# Reviewing a nanobody interface with FeoC

The site on FeoC, a probable [Fe-S]-dependent transcriptional repressor from Gammaproteobacteria, poses a problem of mixed chemistry. Its largely helical surface sets methionines and aliphatic side chains among glutamines and basic residues. A binder has to cover the nonpolar patches without stripping water from polar groups that it cannot supply with partners.

Target sequence: MASLIQVRDLLALRGRMEAAQISQTLNTPQPMINAMLQQLESMGKAVRIQEEPDGCLSGSCKSCPEGKACLREWWALR

Starting nanobody (VHH): QVQLVESGGGLVQAGGSLRLSCAASGFTISGYLMAWFRRAPGKEREFVAAITASGGSTFYTDSVKGRFTISRDHAKNTVSLQMNSLRPEDTAVYYCAALRWDPDTDTPIEYWGQGTRVTVSA

Structure prediction before any mutation:
């Protein structure tokens, strides 16, 4: 089972990652990864970054379930 | 002496409810990510729910969303899991865990309880 240190170290090695990528890499369920990431954020050790997905730059994000809420969320060390 | 002690397990019929409690001694839970895990017979331990130290954000595995609620009481130094609409597949030993990382000493801290057994009959 992954620890807070393993999440921190993975982000240090890889730069930025989505929570799903961290979950797969550490073989840890994504809800637990999300809990650890939020804990690191509250400690000032991690930051979330929201960006439009590839393919949404042309304004064609209408295929997303909520349309204009089609943002990718990345995590990185602060 | 650091200790986590779970209680509230037992036998319940499907559709019923149980409330698990986890009492911490030897440390305060206020700085910890608190979580519940479970191990069903013949299966590996799986994540159930977590509550963060700051802000009290809650996280759940998909199979329990809408049925289970994690909460904590800083005054009693406890974390609880309210389990409603129980199903036979919720049968497992439930474990409380406390997780913390101290960046000044780079020391991982991970405490586990012994578990409390929950059996849900059809």

All structures and outcomes here come from computation, and none has been measured in an experiment.

In the starting model, binder L33 of CDR1, framework F37 and F47, and much of CDR2 meet the helix that runs from target P31 to M43. CDR3 reaches from the end of that helix to target L4, I5 and R8. Each mutant is built on and compared with the working design, the best one so far. Edits always name binder residues, numbered sequentially along the chain and not by an antibody scheme.

## The helix face and the region around target R8

The first mutant is L33→Y, replacing a leucine that rests against target A35, M36 and Q39. The model predicts greatly impaired binding. No reliable pose emerges, so the new contacts are unknown, but a phenol ring may be too large for this spot on the helix.

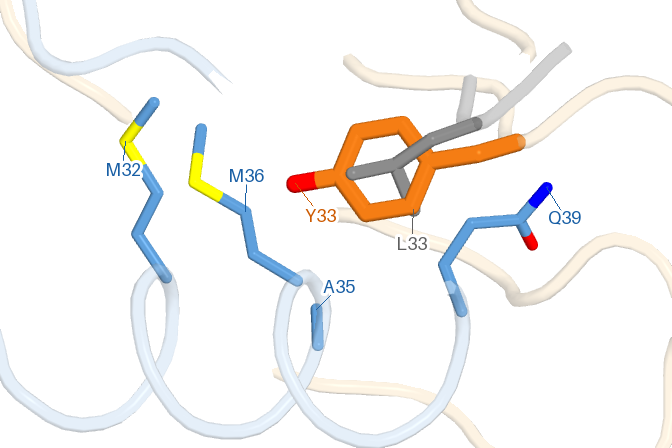
L33→Y beside target M32, A35, M36 and Q39, with the old side chain in gray, the new one in orange and target residues in blue. Here and below, any dashes link polar atoms that lie close in one sampled model; the text goes by what most predictions agree on, which may be fewer bonds.

A50→F/L99→F enlarges two residues that only graze target A35 and M32, respectively. Compared with the working design, this mutant shows a large loss of predicted affinity. It cannot be placed with confidence. Crowding is a plausible cause, though this mutant alone cannot show which ring is responsible.

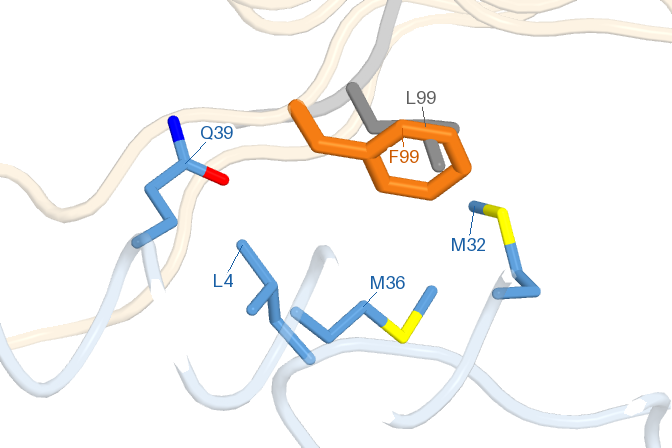
The L99→F edit with target L4, M32, M36 and Q39.

S54→P/D106→E alters a CDR2 serine that brushes target S42 and a CDR3 aspartate that forms a salt bridge with target R8. The pair is predicted to be about neutral for binding and is not kept. Binder P54 now lies against target S42, to which the binder's A53 backbone gains a hydrogen bond, while E106 only skims target I5 and R8. Gains in one loop may offset the lost bridge in the other.

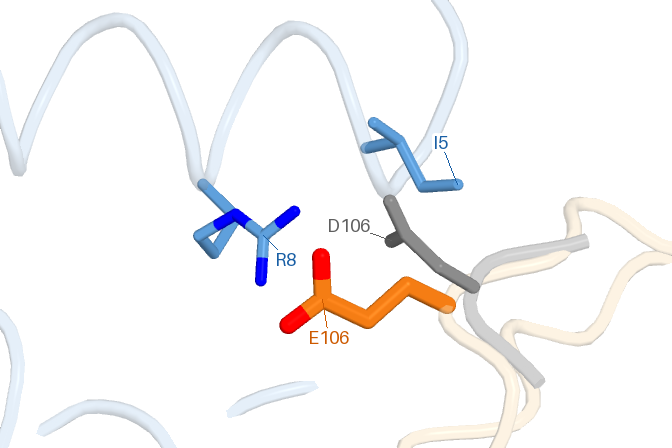
The D106→E edit with target I5 and R8.

F59→V removes a CDR2 ring that covers target N34, A35 and Q38. The computation classes this mutant as affinity-reducing. The valine contacts target P31 instead, and binder T52, A53 and S57 lose their interactions with target Q38 and Q39. The ring probably helps seat the whole loop along the helix.

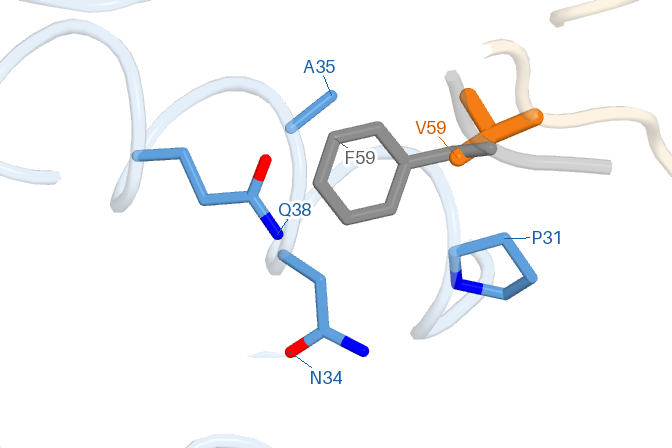
F59→V with target P31, N34, A35 and Q38.

G31→S/D106→N changes a CDR1 glycine in light contact with target Q39, along with the aspartate paired with target R8. Once these edits are introduced, the modelled interaction weakens. There is no dependable pose to inspect. Asparagine keeps the size of aspartate without its charge, which could matter beside an arginine, but the serine may also contribute.

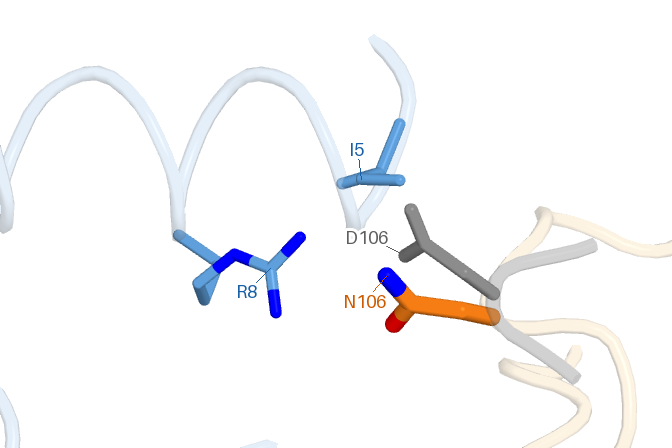
The D106→N edit with target I5 and R8.

L33→S puts a small polar residue in place of the leucine on target A35, M36 and Q39. The prediction is severely impaired binding, and the model settles on no clear pose. Since tyrosine also fares badly, the position seems to need a nonpolar side chain of about leucine's size.

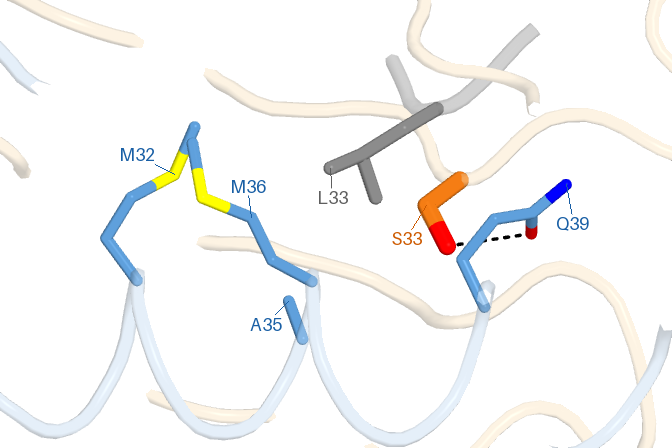
L33→S with target M32, A35, M36 and Q39.

D106→Y exchanges the partner of target R8 for an aromatic residue. Relative to the working design, the mutant loses predicted affinity. Its placement is uncertain, but the result fits a preference for negative charge here, which the glutamate mutant retains and the asparagine mutant lacks.

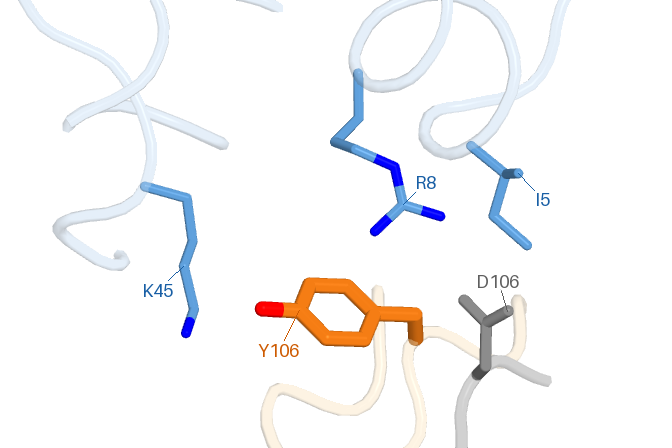
D106→Y with target I5, R8 and K45.

## The CDR2 turn and the CDR3 loop

S54→G removes the side chain that lightly meets target S42. The edit is predicted to help binding, and this mutant becomes the working design. The glycine makes no lasting contact, but binder T52 gains packing against target A35. Any benefit is probably indirect, since glycine allows backbone angles that may let the turn settle closer.

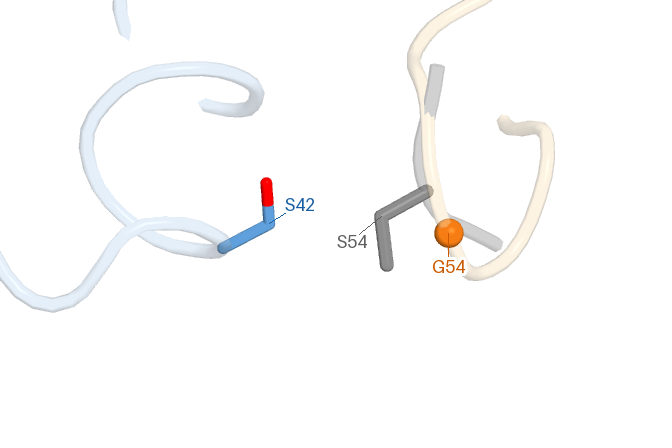
S54→G with target S42.

P103→Y replaces a CDR3 proline lying against target M43 and K45. The predicted classification is affinity-reducing. Tyrosine touches the same residues, so the contacts do not explain the loss. Proline's restraint on the backbone may be what counts.

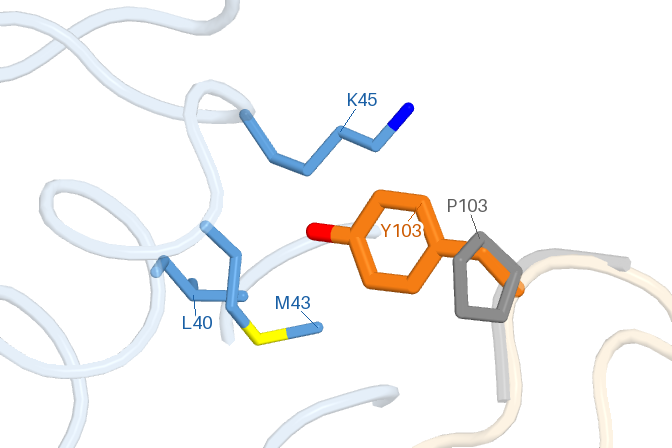
P103→Y with target L40, M43 and K45.

R100→I changes a CDR3 arginine that has only glancing contact with target L4. With this edit in place, the computed interaction weakens sharply. Isoleucine is just as peripheral, but binder W101 loses target I5 and binder D106 switches from target R8 to K45. New contacts from binder G31 to target Q39 and binder F59 to target P31 evidently do not compensate. The arginine may support the shape of CDR3, a role that its own target contact would not reveal.

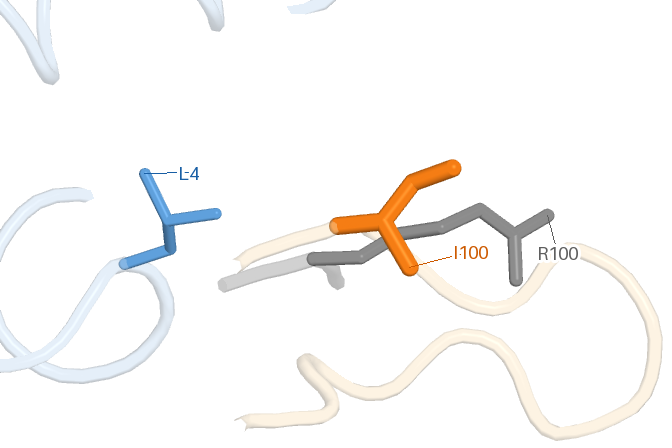
R100→I with target L4.

## The middle of the helix

L33→Q/E110→W edits the leucine over target A35, M36 and Q39 and a CDR3 glutamate that just reaches target M1. The model returns greatly impaired binding, without a trustworthy pose. Burying an amide where leucine sits could be costly, in line with the serine result, but the tryptophan's effect cannot be separated.

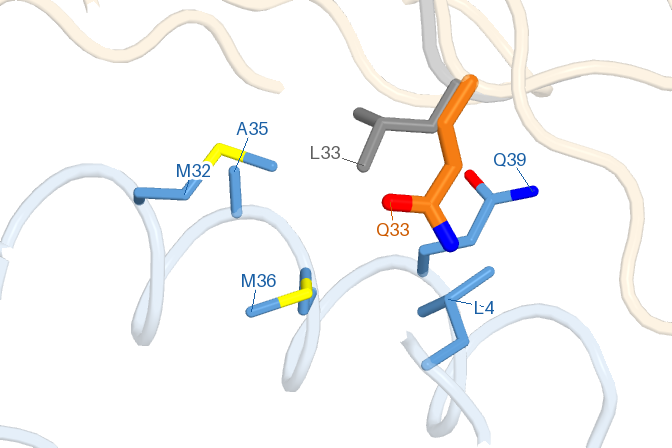
The L33→Q edit, with the mutant laid onto the earlier design's pose, beside target L4, M32, A35, M36 and Q39.

L33→F/T52→S changes the same leucine and trims the threonine that sits on target A35 and Q38. Against the working design, this binder shows a large drop in predicted affinity. Its pose is again unresolved. Phenylalanine is nonpolar, so hydrophobicity alone may not satisfy position 33, although the methyl group lost at 52 could share the blame.

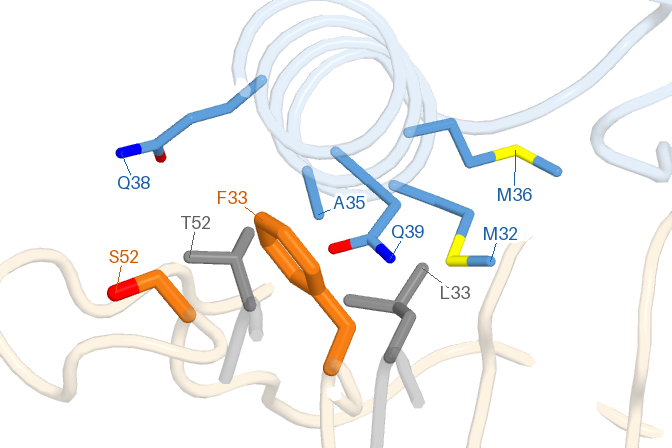
L33→F/T52→S with target M32, A35, M36, Q38 and Q39.

## The nonpolar patch and basic rim under CDR3

G54→S/P103→Y restores serine at a position with no stable target contact and replaces the proline on target M43 and K45. The combination is expected to hurt binding. Binder S54 stays clear of the target, Y103 retains only target K45, and binder T52 loses target A35. This agrees with the separate results for both positions.

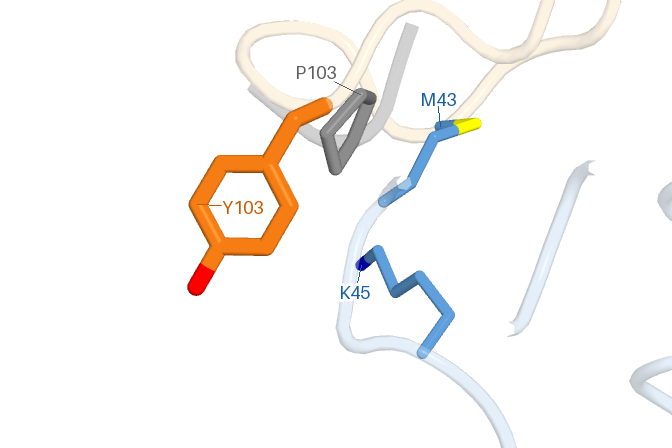
The P103→Y edit with target M43 and K45.

W101→L shrinks a tryptophan that spans target L4, I5, R8, L40, M43 and K45. The model classes the mutant as affinity-enhancing, and it becomes the working design. Leucine holds on to target L4, I5 and L40, while target K45 gains a hydrogen bond from the backbone of binder P103 and a salt bridge with binder D106. The smaller residue seems to cover the aliphatic patch while freeing the lysine for polar partners.

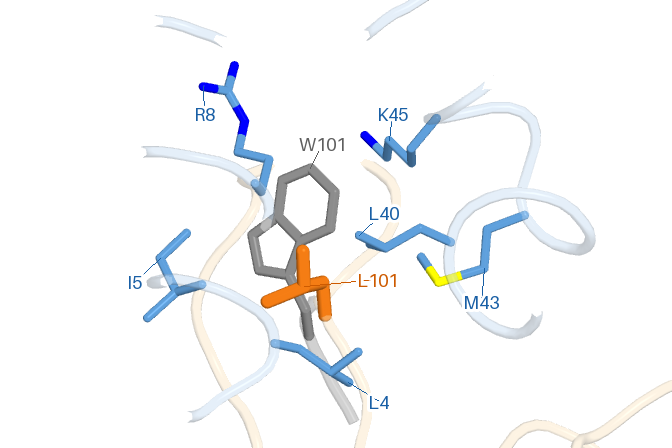
W101→L with target L4, I5, R8, L40, M43 and K45.

T52→S/D106→K alters a threonine now only loosely touching target A35, Q38 and Q39, and the aspartate bridging target R8 and K45. After these edits, the predicted interaction weakens greatly. The pose shifts, with S52 grazing target Q38 and K106 making a backbone hydrogen bond to target S3. Binder F59, L99 and L101 find new packing, but L33 leaves target M36 and Q39, and F37 leaves target M32. Repulsion from the basic rim is a likely cause, though neither edit is isolated.

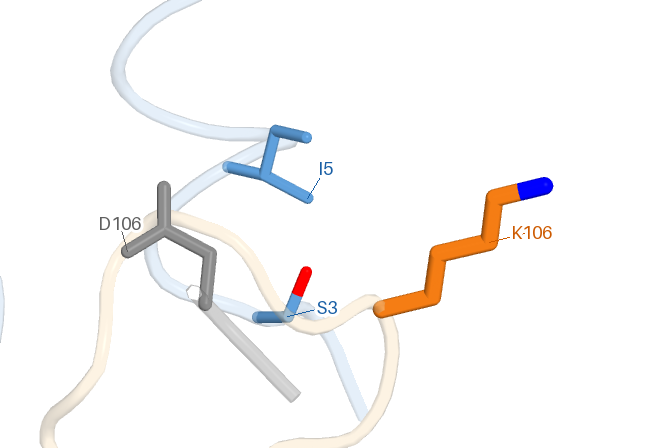
The D106→K edit, with the old binder laid onto the new pose, beside target S3 and I5.

L99→F, now alone, enlarges a leucine at the fringe of target L4 and Q39. The model indicates essentially unaltered binding, and the edit is not kept. The ring settles against target L4 to no clear benefit. Its tolerance casts suspicion on A50→F in the earlier pair, although the surrounding design has since changed.

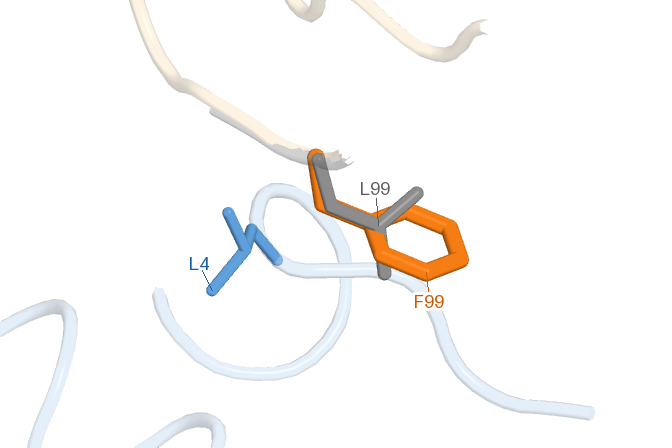
L99→F with target L4.

## CDR2 along the target glutamines

T52→V/A53→S changes the threonine lying loosely over target A35, Q38 and Q39 and an alanine whose backbone hydrogen-bonds to target Q39. Compared with the working design, the mutant gains predicted affinity, and both edits are carried forward. Valine fits closely against those same residues, while serine keeps the backbone bond and adds side-chain hydrogen bonds to target Q39 and S42. The closer packing, the new hydroxyl or both may account for the gain.

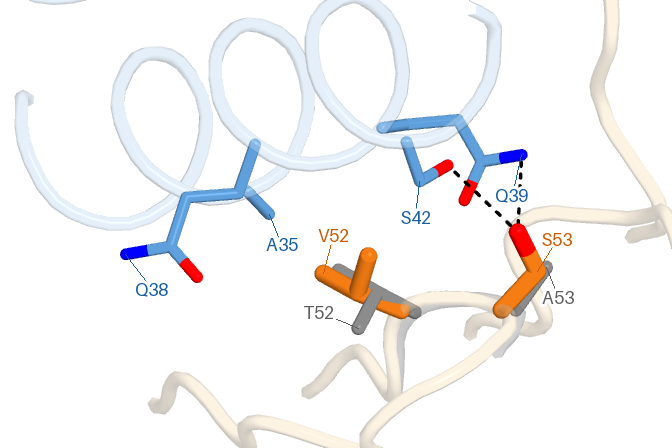
T52→V/A53→S with target A35, Q38, Q39 and S42.

V52→N/L101→M replaces that valine and the leucine that, in this model, contacts target L4, I5, R8 and L40. The pair is predicted to hurt binding badly. Asparagine trades packing for a hydrogen bond to target Q38, and binder S53 loses its bond to target S42. Methionine keeps target L4 and I5 and reaches M43, but gives up R8 and L40. A poorer nonpolar fit at either position could be responsible.

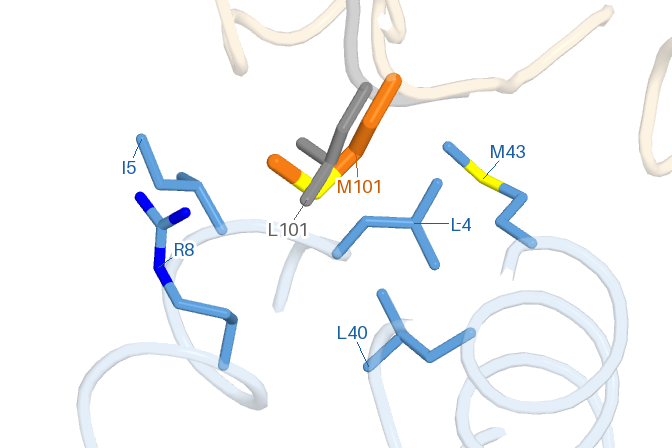
The L101→M edit with target L4, I5, R8, L40 and M43.

## The whole interface

The best design overall carries T52→V/A53→S/S54→G/W101→L. Its predicted binding is far better than that of the starting nanobody, and its interface is modelled with confidence.

Final sequence: QVQLVESGGGLVQAGGSLRLSCAASGFTISGYLMAWFRRAPGKEREFVAAIVSGGGSTFYTDSVKGRFTISRDHAKNTVSLQMNSLRPEDTAVYYCAALRLDPDTDTPIEYWGQGTRVTVSA

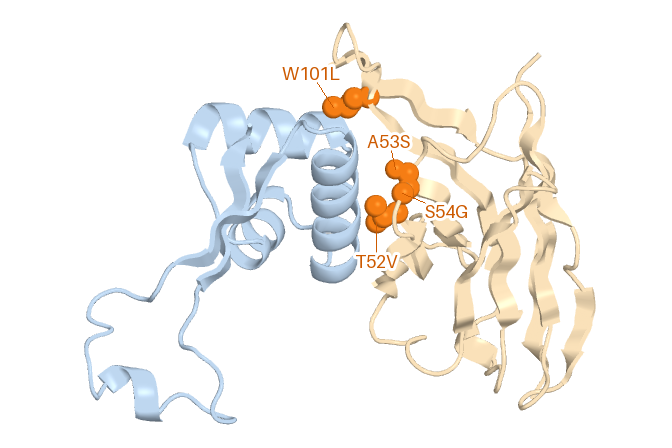
The final complex, with the target in pale blue, the binder in pale orange and the side chains that differ from the start as orange spheres.

Along the target helix, the predictions favor leucine at binder position 33 and phenylalanine at 59, with framework F37 and F47 covering target M32. In CDR2 they favor valine at 52 together with serine at 53, which packs against the target glutamines while giving Q39 and S42 hydrogen-bond partners, followed by glycine at 54.

In CDR3, they favor a medium aliphatic side chain at 101 for target L4, I5 and L40, proline at 103, and an acidic residue at 106 to meet target R8 and K45. Binder R100 is worth keeping despite its slight contact. The models argue against aromatic or polar replacements at 33, shrinking 59 to valine, removing or reversing the charge at 106 and, less certainly, adding bulk at 50.